# Reading a Minibinder Interface, One Mutation at a Time

The target is a saccharopine dehydrogenase related protein from Lentilactobacillus; the sequence shown may be one domain of it. The binder is a 91-residue minibinder.

Target sequence: MKKLLILNQQSPVVTALLPLLAQNDEVAVSVFQGDLQSAADYGNAIKNVDWLLSALGPNDVDLVFEALFDAIDEVGPAIQHFIMLSYAGIDDELTAPMTFPKVANRSEFIKQQRYAAKLVDESEIPYSIIRMGTLTSANQSNYQLYNEGSQMPNGRVSAKNVARLVEMALVNHKLVNQSVGIIDEAK

Starting binder sequence: MEKRLARLFVKERPDGSFVANVAIAGLPSAEMRIVNNPPDLEREGALQILEAESPDGRRYRFEARLRQPPSALNDGEATFYAEHVRRLDED

The two are predicted to dock like this:
């Protein structure tokens, strides 16, 4: 049985993910209930988990990751896979500009996301960074992945497709030490 | 002083003064003026005391570390993170 801790900030992806994981009896899921700004609260939560999912943000993800990685440094947990949900465009990879809902300053937002991704990359924890297109509630089942270093179009992605990708990556141990962009396939 | 996370994106202006876009956890971000000695933008990781004044006259003291020095990739801005913030003008 693998223990997954989810760091959630009202993410539609988490809303879609929880029912998928509830059908898998090999995964025990908990959602972090502590203060997102408290390294001590993170430290208490990460002691005995196999997997970590961050669905934090969109704004100030760098601040909460400072606290999170202080806790990781202090506790030294044996996390086997850390997935960070992030946003298309943080790597200057978009061929056309994208609007980020609830983000007042795009350039500062991108700096926040890049710094958080750097902490994940440098942590020596096996990781995946999922750079999401604009989230939708659509029921589109087909999506396209874009490798790190590749340009990608702007586009939309259903929360259900991101959730399916997260489940596949954790359960099948895929996308390890990779950053991938995801958008739904055009019709 | 209360443990409180903050981020400062610090930039030197042409007149030699320093400004920062400051986000204190739980508060809206604001542009502030650095009002103490010039920050050291080269000593990565060293603890520095930054004092900043918001446009409404509130002053804050940050115990911050430089995490990203200025470069062309960040438009000449330095990134500081603080874990302790104190408000200084307590009228």

All structures and binding outcomes here come from a structure prediction model; none is measured in the laboratory.

## The site

The binder faces a mostly helical patch of the target. It is rich in acids: Asp60, Asp62, Glu66, Asp70 and Glu108. Among them lie Leu63, Ala67, Gln112 and Tyr115, with the basic Lys111 and Lys118 nearby and Gln37 at the edge.

In the starting design, binder Arg7 on strand 1 forms salt bridges with target Asp60 and Asp62. Its neighbor Phe9 packs against Glu108 and Lys111, while Leu5, in the loop before them, touches Gln37 and Leu63. From strand 6, binder Tyr81 hydrogen-bonds to Asp62 and packs on Leu63, Glu66 and Tyr115. Binder Arg67 and Gln68 on strand 5 also rest on Tyr115, and binder Glu77 pairs with Lys111.

Each mutant below is compared with the parent, the best design so far. The first parent is the starting design.

## Mutant 1: R7H

Can histidine replace Arg7 on strand 1, opposite two target acids?

Result: Predicted binding is reduced, and the starting design remains the parent. Arg7 bridges Asp60 and Asp62 and packs on Leu63 and Gln112. With His7 the model settles on no reliable placement, so new contacts cannot be read. A likely reason is that histidine is smaller and carries a weaker positive charge.

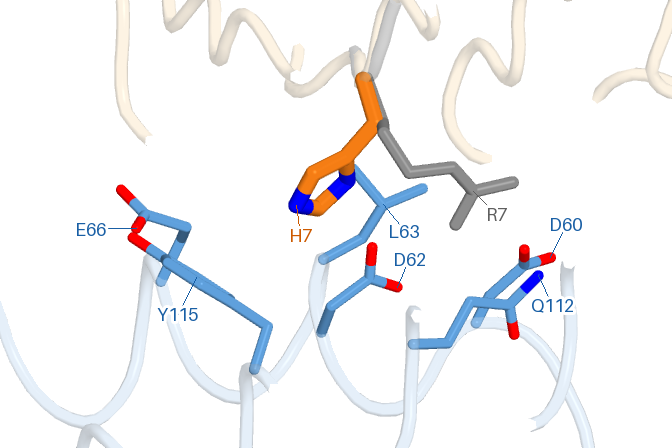
Close-up of R7H laid onto the parent's pose, old side chain gray, new one orange and target residues blue, including Asp60, Asp62 and Gln112. Dashes in these pictures mark polar contacts in a single prediction; only those that persist from model to model count as bonds in the text.

## Mutant 2: G26E

Does a long acidic side chain help at Gly26, a loop residue near the target's Gln37?

Result: Predicted binding is unchanged, so the parent stays. Gly26 makes only slight contact with Gln37, whereas Glu26 hydrogen-bonds to it. That extra bond brings no visible gain, perhaps because it lies at the edge of the site.

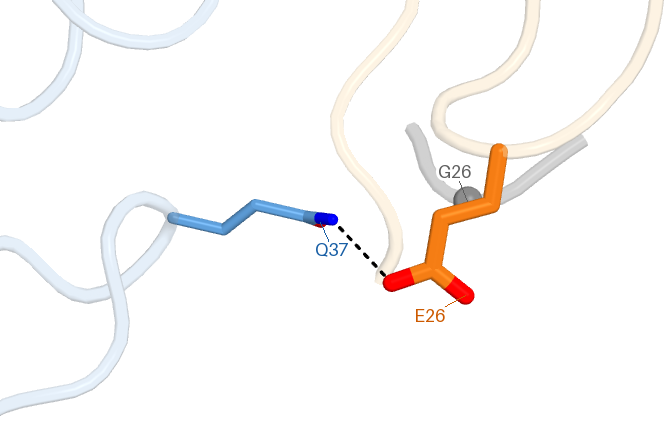
Close-up of G26E with the target's Gln37.

## Mutant 3: R67P

What happens when Arg67, on strand 5 beside target Tyr115, becomes proline?

Result: Binding is predicted to be reduced; the parent is kept. Arg67 packs on Tyr115, but the model finds no dependable pose for the proline mutant. Proline is rigid and fits poorly within a strand, so the fold itself may suffer as well as the contact. This mutant cannot separate the two.

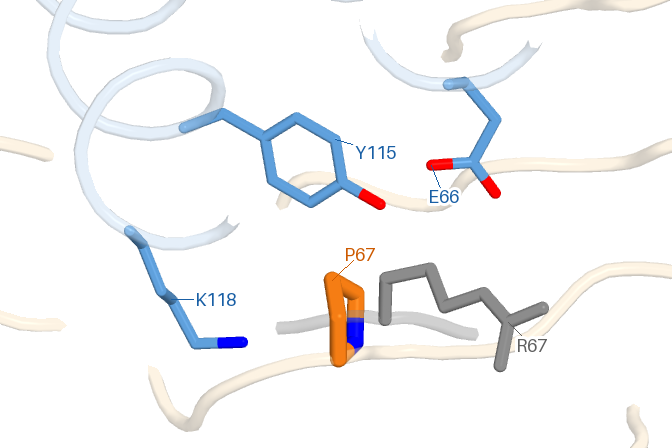
Close-up of R67P with the target's Glu66, Tyr115 and Lys118.

## Mutant 4: G26Q

Would a neutral, polar side chain do more than glutamate at loop position 26?

Result: Predicted binding is again unchanged, and the parent does not move. Gln26 finds no lasting partner on the target, and the neighboring binder Ala25 loses its packing on Gln37. Taken with G26E, this suggests that contacts with Gln37 count for little here.

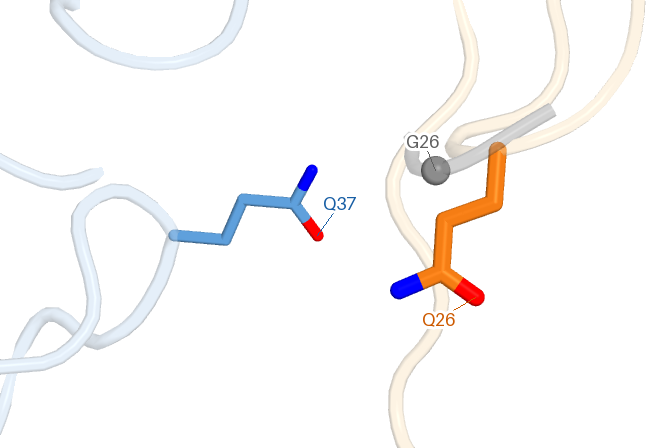
Close-up of G26Q with the target's Gln37.

## Mutant 5: L5R

Leu5 sits in the loop before strand 1, touching target Gln37 and Leu63. Is arginine a better fit?

Result: Predicted binding is improved, and L5R is carried forward in the new parent. The leucine contacts give way to a salt bridge with Asp70 and packing on Glu66 and Ala67. The gain plausibly comes from placing a positive charge among acids.

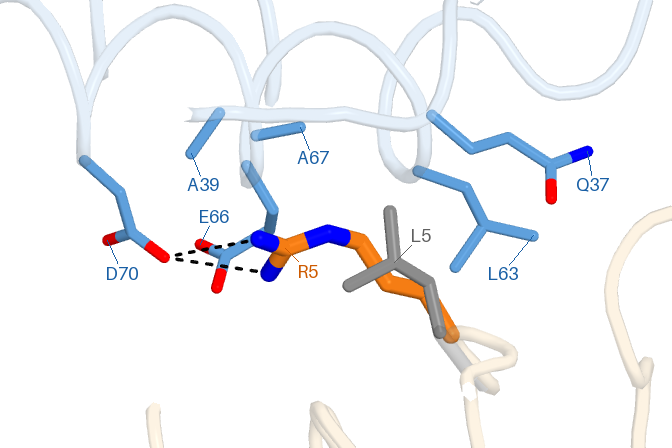
Close-up of L5R with the target's Leu63, Glu66, Ala67 and Asp70, among others.

## Mutant 6: N36D

Can aspartate matter at Asn36, a loop residue that has no steady contact with the target?

Result: Predicted binding is improved; the parent now carries L5R and N36D. Asp36 does not touch the target either. Elsewhere, binder Ser29 gains a hydrogen bond to Glu108 and binder Arg67 a salt bridge with Glu66, while Arg5 no longer packs on Glu66. How a mutation at position 36 would cause these shifts is not clear from the contacts.

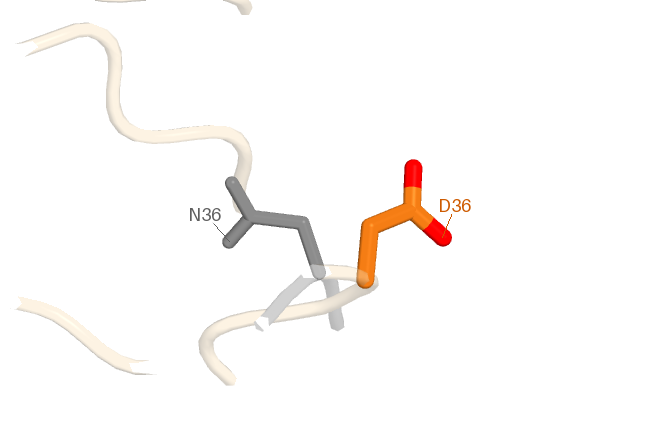
Close-up of N36D, with no target residue close enough to be drawn.

## Mutant 7: R7E

What if the charge at position 7 is reversed?

Result: Predicted binding is greatly reduced, and the parent stands. Arg7 bridges Asp60 and Asp62; for Glu7 the model gives no trustworthy pose. The probable reason is simple repulsion, an acid set against acids.

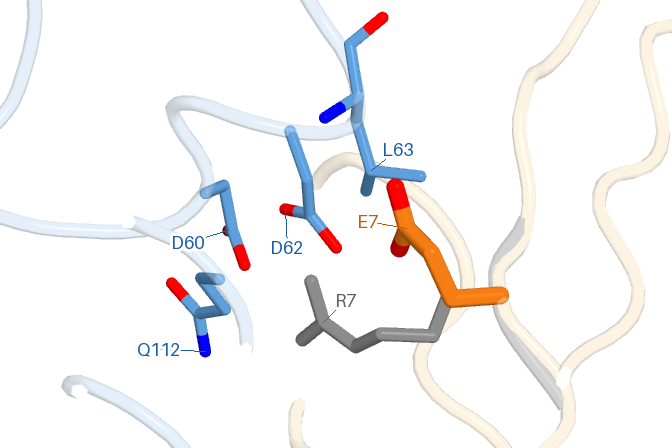
Close-up of R7E laid onto the parent's pose, with the target's Asp60, Asp62, Leu63 and Gln112.

## Mutant 8: R7M

Can methionine, long but uncharged, hold the same place on strand 1?

Result: It brings a large reduction in predicted binding, so the parent is retained. Met7 has no confident placement. It can offer bulk but cannot form salt bridges with Asp60 and Asp62, which probably explains the loss.

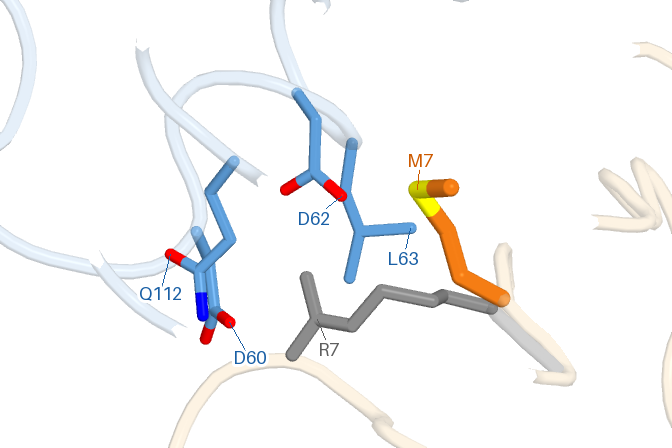
Close-up of R7M laid onto the parent's pose, with the target's Asp60, Asp62, Leu63 and Gln112.

## Mutant 9: R5E

Arg5 now pairs with target Asp70 and packs on Ala67. Does glutamate work there?

Result: No; predicted binding is greatly reduced and the parent is unchanged. The model cannot place this mutant with confidence. Glutamate would put a negative charge near Asp70 and Glu66, so repulsion is the likely cause.

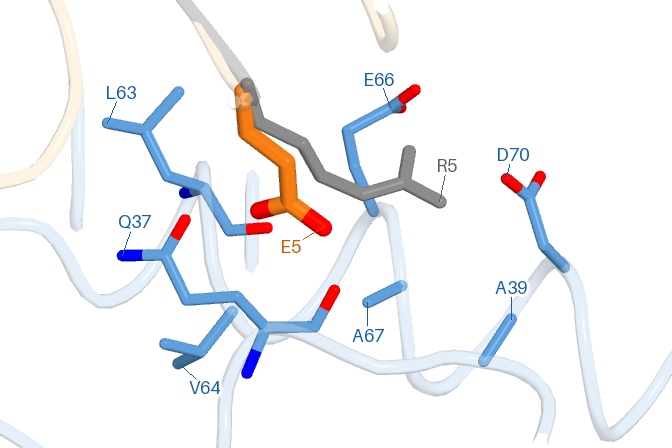
Close-up of R5E laid onto the parent's pose, with the target's Glu66, Ala67 and Asp70, among others.

## Mutant 10: Y81Q

Tyr81 on strand 6 both hydrogen-bonds and packs. Is glutamine enough?

Result: Predicted binding is greatly reduced, and the parent is kept. Gln81 retains the hydrogen bond to Asp62 and still packs on Glu66 and Tyr115, but packing on Asp62 and Leu63 disappears. The hydrogen bond alone therefore does not suffice; the missing aromatic bulk probably matters.

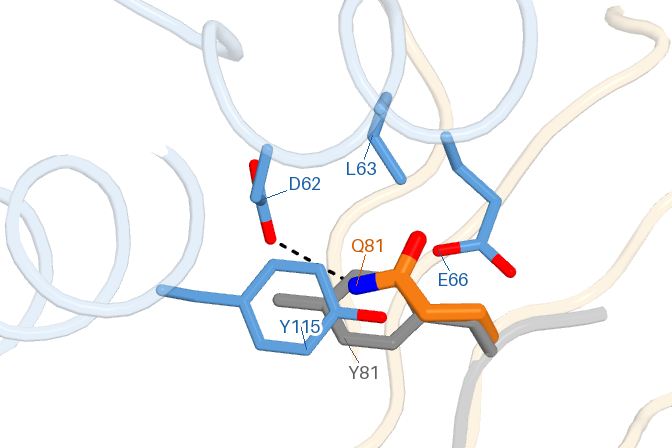
Close-up of Y81Q with the target's Asp62, Leu63, Glu66 and Tyr115.

## Mutant 11: F9L

How does a smaller greasy side chain fare at Phe9 on strand 1?

Result: Predicted binding is reduced, leaving the parent in place. Phe9 packs on Glu108 and Lys111, while Leu9 just grazes Glu108. Binder Ser29 also loses its hydrogen bond to Glu108, and binder Glu77 comes near that same acid, an unfavorable pairing. Leucine's smaller size likely explains the lost packing.

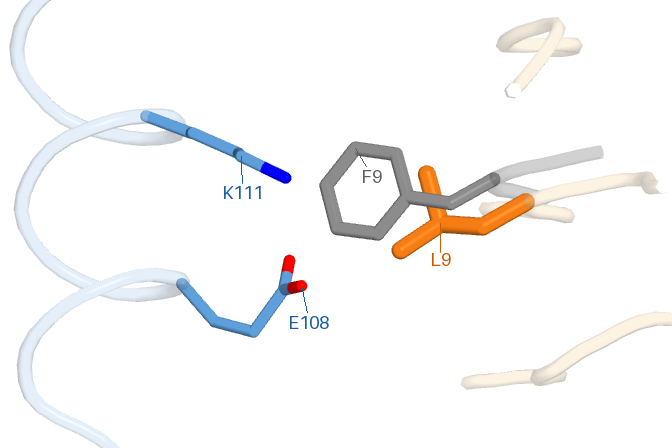
Close-up of F9L with the target's Glu108 and Lys111.

## Mutant 12: R7K

Is a positive charge at position 7 sufficient, if lysine supplies it?

Result: Apparently not: predicted binding is greatly reduced, and the parent remains. Lys7 bridges Asp62 and Glu108 and packs on Leu63, but gives up Asp60. Around it, Phe9 loses its packing on Glu108 and Lys111, and Ser29 its hydrogen bond to Glu108; the backbone of Arg5 gains one to Gln37. Lysine keeps the charge but lacks arginine's broad, flat charged group, which may be what this spot needs.

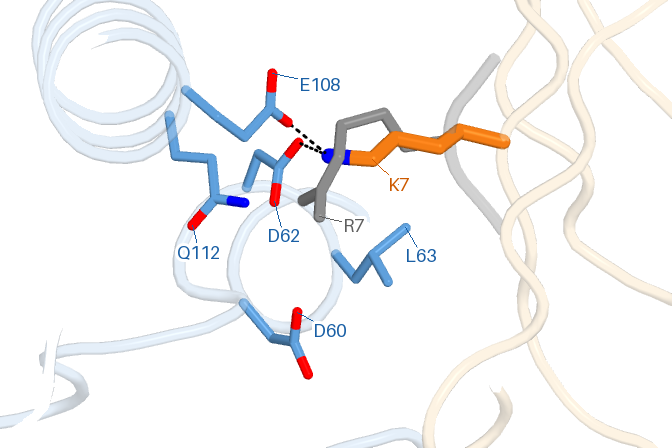
Close-up of R7K with the target's Asp60, Asp62, Leu63, Glu108 and Gln112.

## Mutant 13: F9R

Should position 9 carry a charge, given Glu108 on one side and Lys111 on the other?

Result: Predicted binding is greatly improved, and the parent now carries L5R, N36D and F9R. Arg9 forms salt bridges with Asp62 and Glu108. It still packs on Lys111, despite the like charges. Ala25 regains its packing on Gln37, while Ser29's bond to Glu108 and Arg67's bridge to Glu66 are lost. The new pairing with two acids probably outweighs these losses and the nearby lysine.

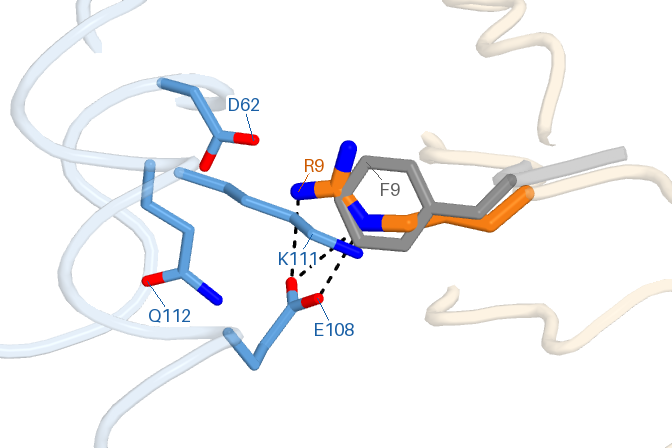
Close-up of F9R with the target's Asp62, Glu108, Lys111 and Gln112.

## Mutant 14: R9N

Can a short, neutral, polar residue do the work of Arg9?

Result: Predicted binding is greatly reduced, so the parent holds. Asn9 keeps only a hydrogen bond to Glu108; both salt bridges and the packing on Lys111 are gone. Binder Asp75 gains a salt bridge with Lys111, yet this does not compensate. Asparagine's lack of charge and reach is the likely reason.

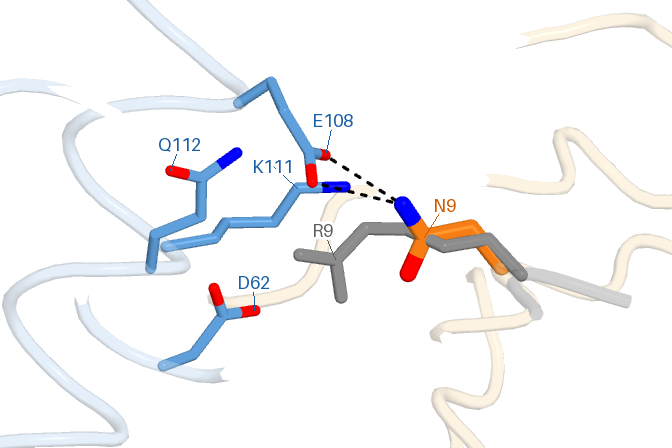
Close-up of R9N with the target's Asp62, Glu108, Lys111 and Gln112.

## Mutant 15: R5V

Does a small greasy residue suit position 5 now that strand 1 has changed?

Result: Predicted binding is reduced, and the parent is kept. Val5 packs on Leu63 but abandons Asp70, Glu66 and Ala67. As with the original leucine, contact with Leu63 seems worth less than a charge facing the acids.

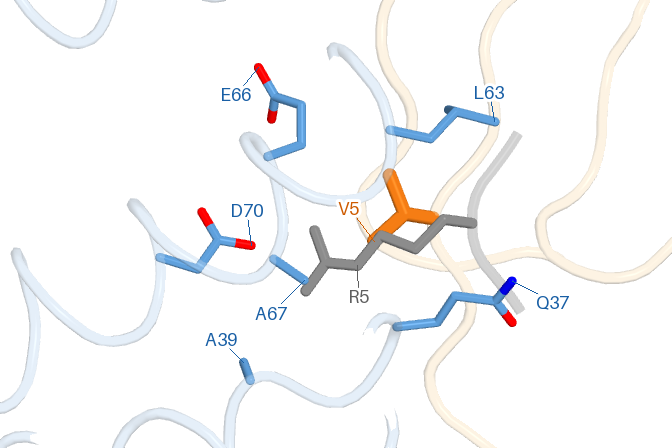
Close-up of R5V with the target's Leu63, Glu66, Ala67 and Asp70, among others.

## Mutant 16: R7Q

In this parent Arg7 bridges Glu108 as well as Asp60 and Asp62. Can neutral glutamine stand in?

Result: Predicted binding is greatly reduced; the parent does not change. No confident pose emerges for Gln7. Glutamine is polar but cannot form salt bridges, the probable source of the loss.

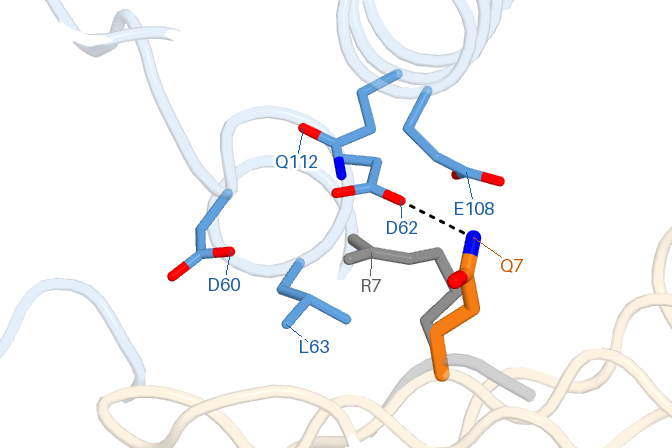
Close-up of R7Q with the target's Asp60, Asp62, Leu63, Glu108 and Gln112.

## Mutant 17: R33M

Does Arg33 on strand 3, away from the target, need its charge?

Result: Predicted binding is unchanged, and the parent stays. Neither Arg33 nor Met33 makes a steady contact with the target, which fits the flat outcome.

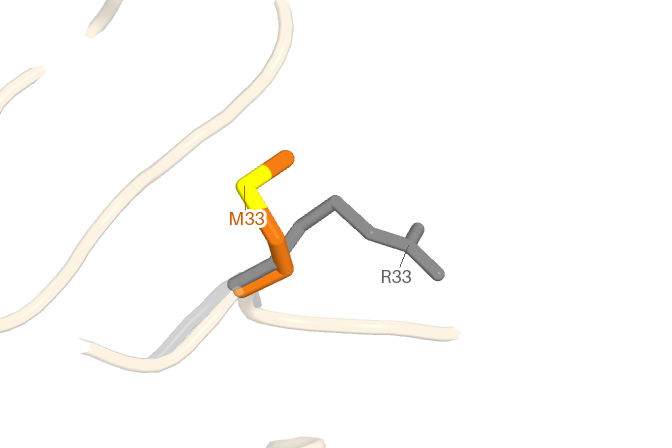
Close-up of R33M, with no target residue close enough to be drawn.

## The final design

The best design carries L5R, N36D and F9R. Its predicted binding is greatly improved over the starting design, and its modelled interface is confident.

Final binder sequence: MEKRRARLRVKERPDGSFVANVAIAGLPSAEMRIVDNPPDLEREGALQILEAESPDGRRYRFEARLRQPPSALNDGEATFYAEHVRRLDED

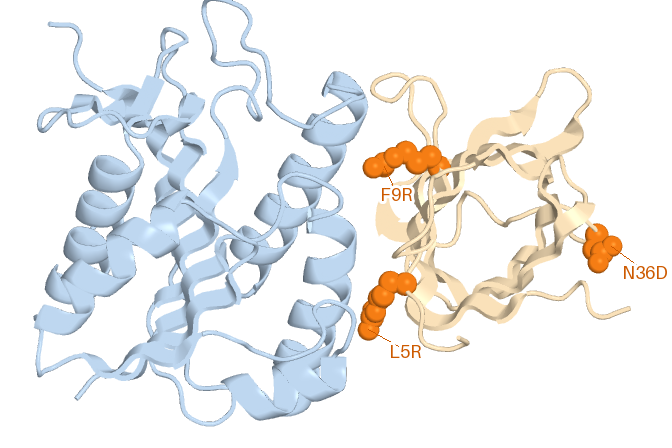
The whole final complex, target pale blue and binder pale orange, with the side chains that differ from the start as orange spheres.

## What this target wants from a binder

The predictions favor a row of arginines at binder positions 5, 7 and 9, facing the target's acids. Position 7 is the strictest: histidine, lysine, glutamine, methionine and glutamate all reduce predicted binding, so neither charge nor length alone seems enough. At position 5, arginine beside Asp70 is preferred to leucine or valine, and glutamate is strongly disfavored. At position 9, arginine is best, phenylalanine is intermediate, and leucine and asparagine fall short.

Position 81 favors tyrosine, which combines a hydrogen bond to Asp62 with broad packing; glutamine keeps the first but not enough of the second. Proline is best avoided at position 67, though whether the strand or the contact with Tyr115 suffers is unresolved.

Positions 26 and 33 tolerate the changes tried, so they offer little to gain from those substitutions. Aspartate at position 36 is favored for reasons the contacts do not show. Binder Gln68, Glu77 and Glu83 were never varied, so their importance remains open. Above all, the predictions advise against placing acids or small, neutral side chains where an arginine meets the target's acidic patch.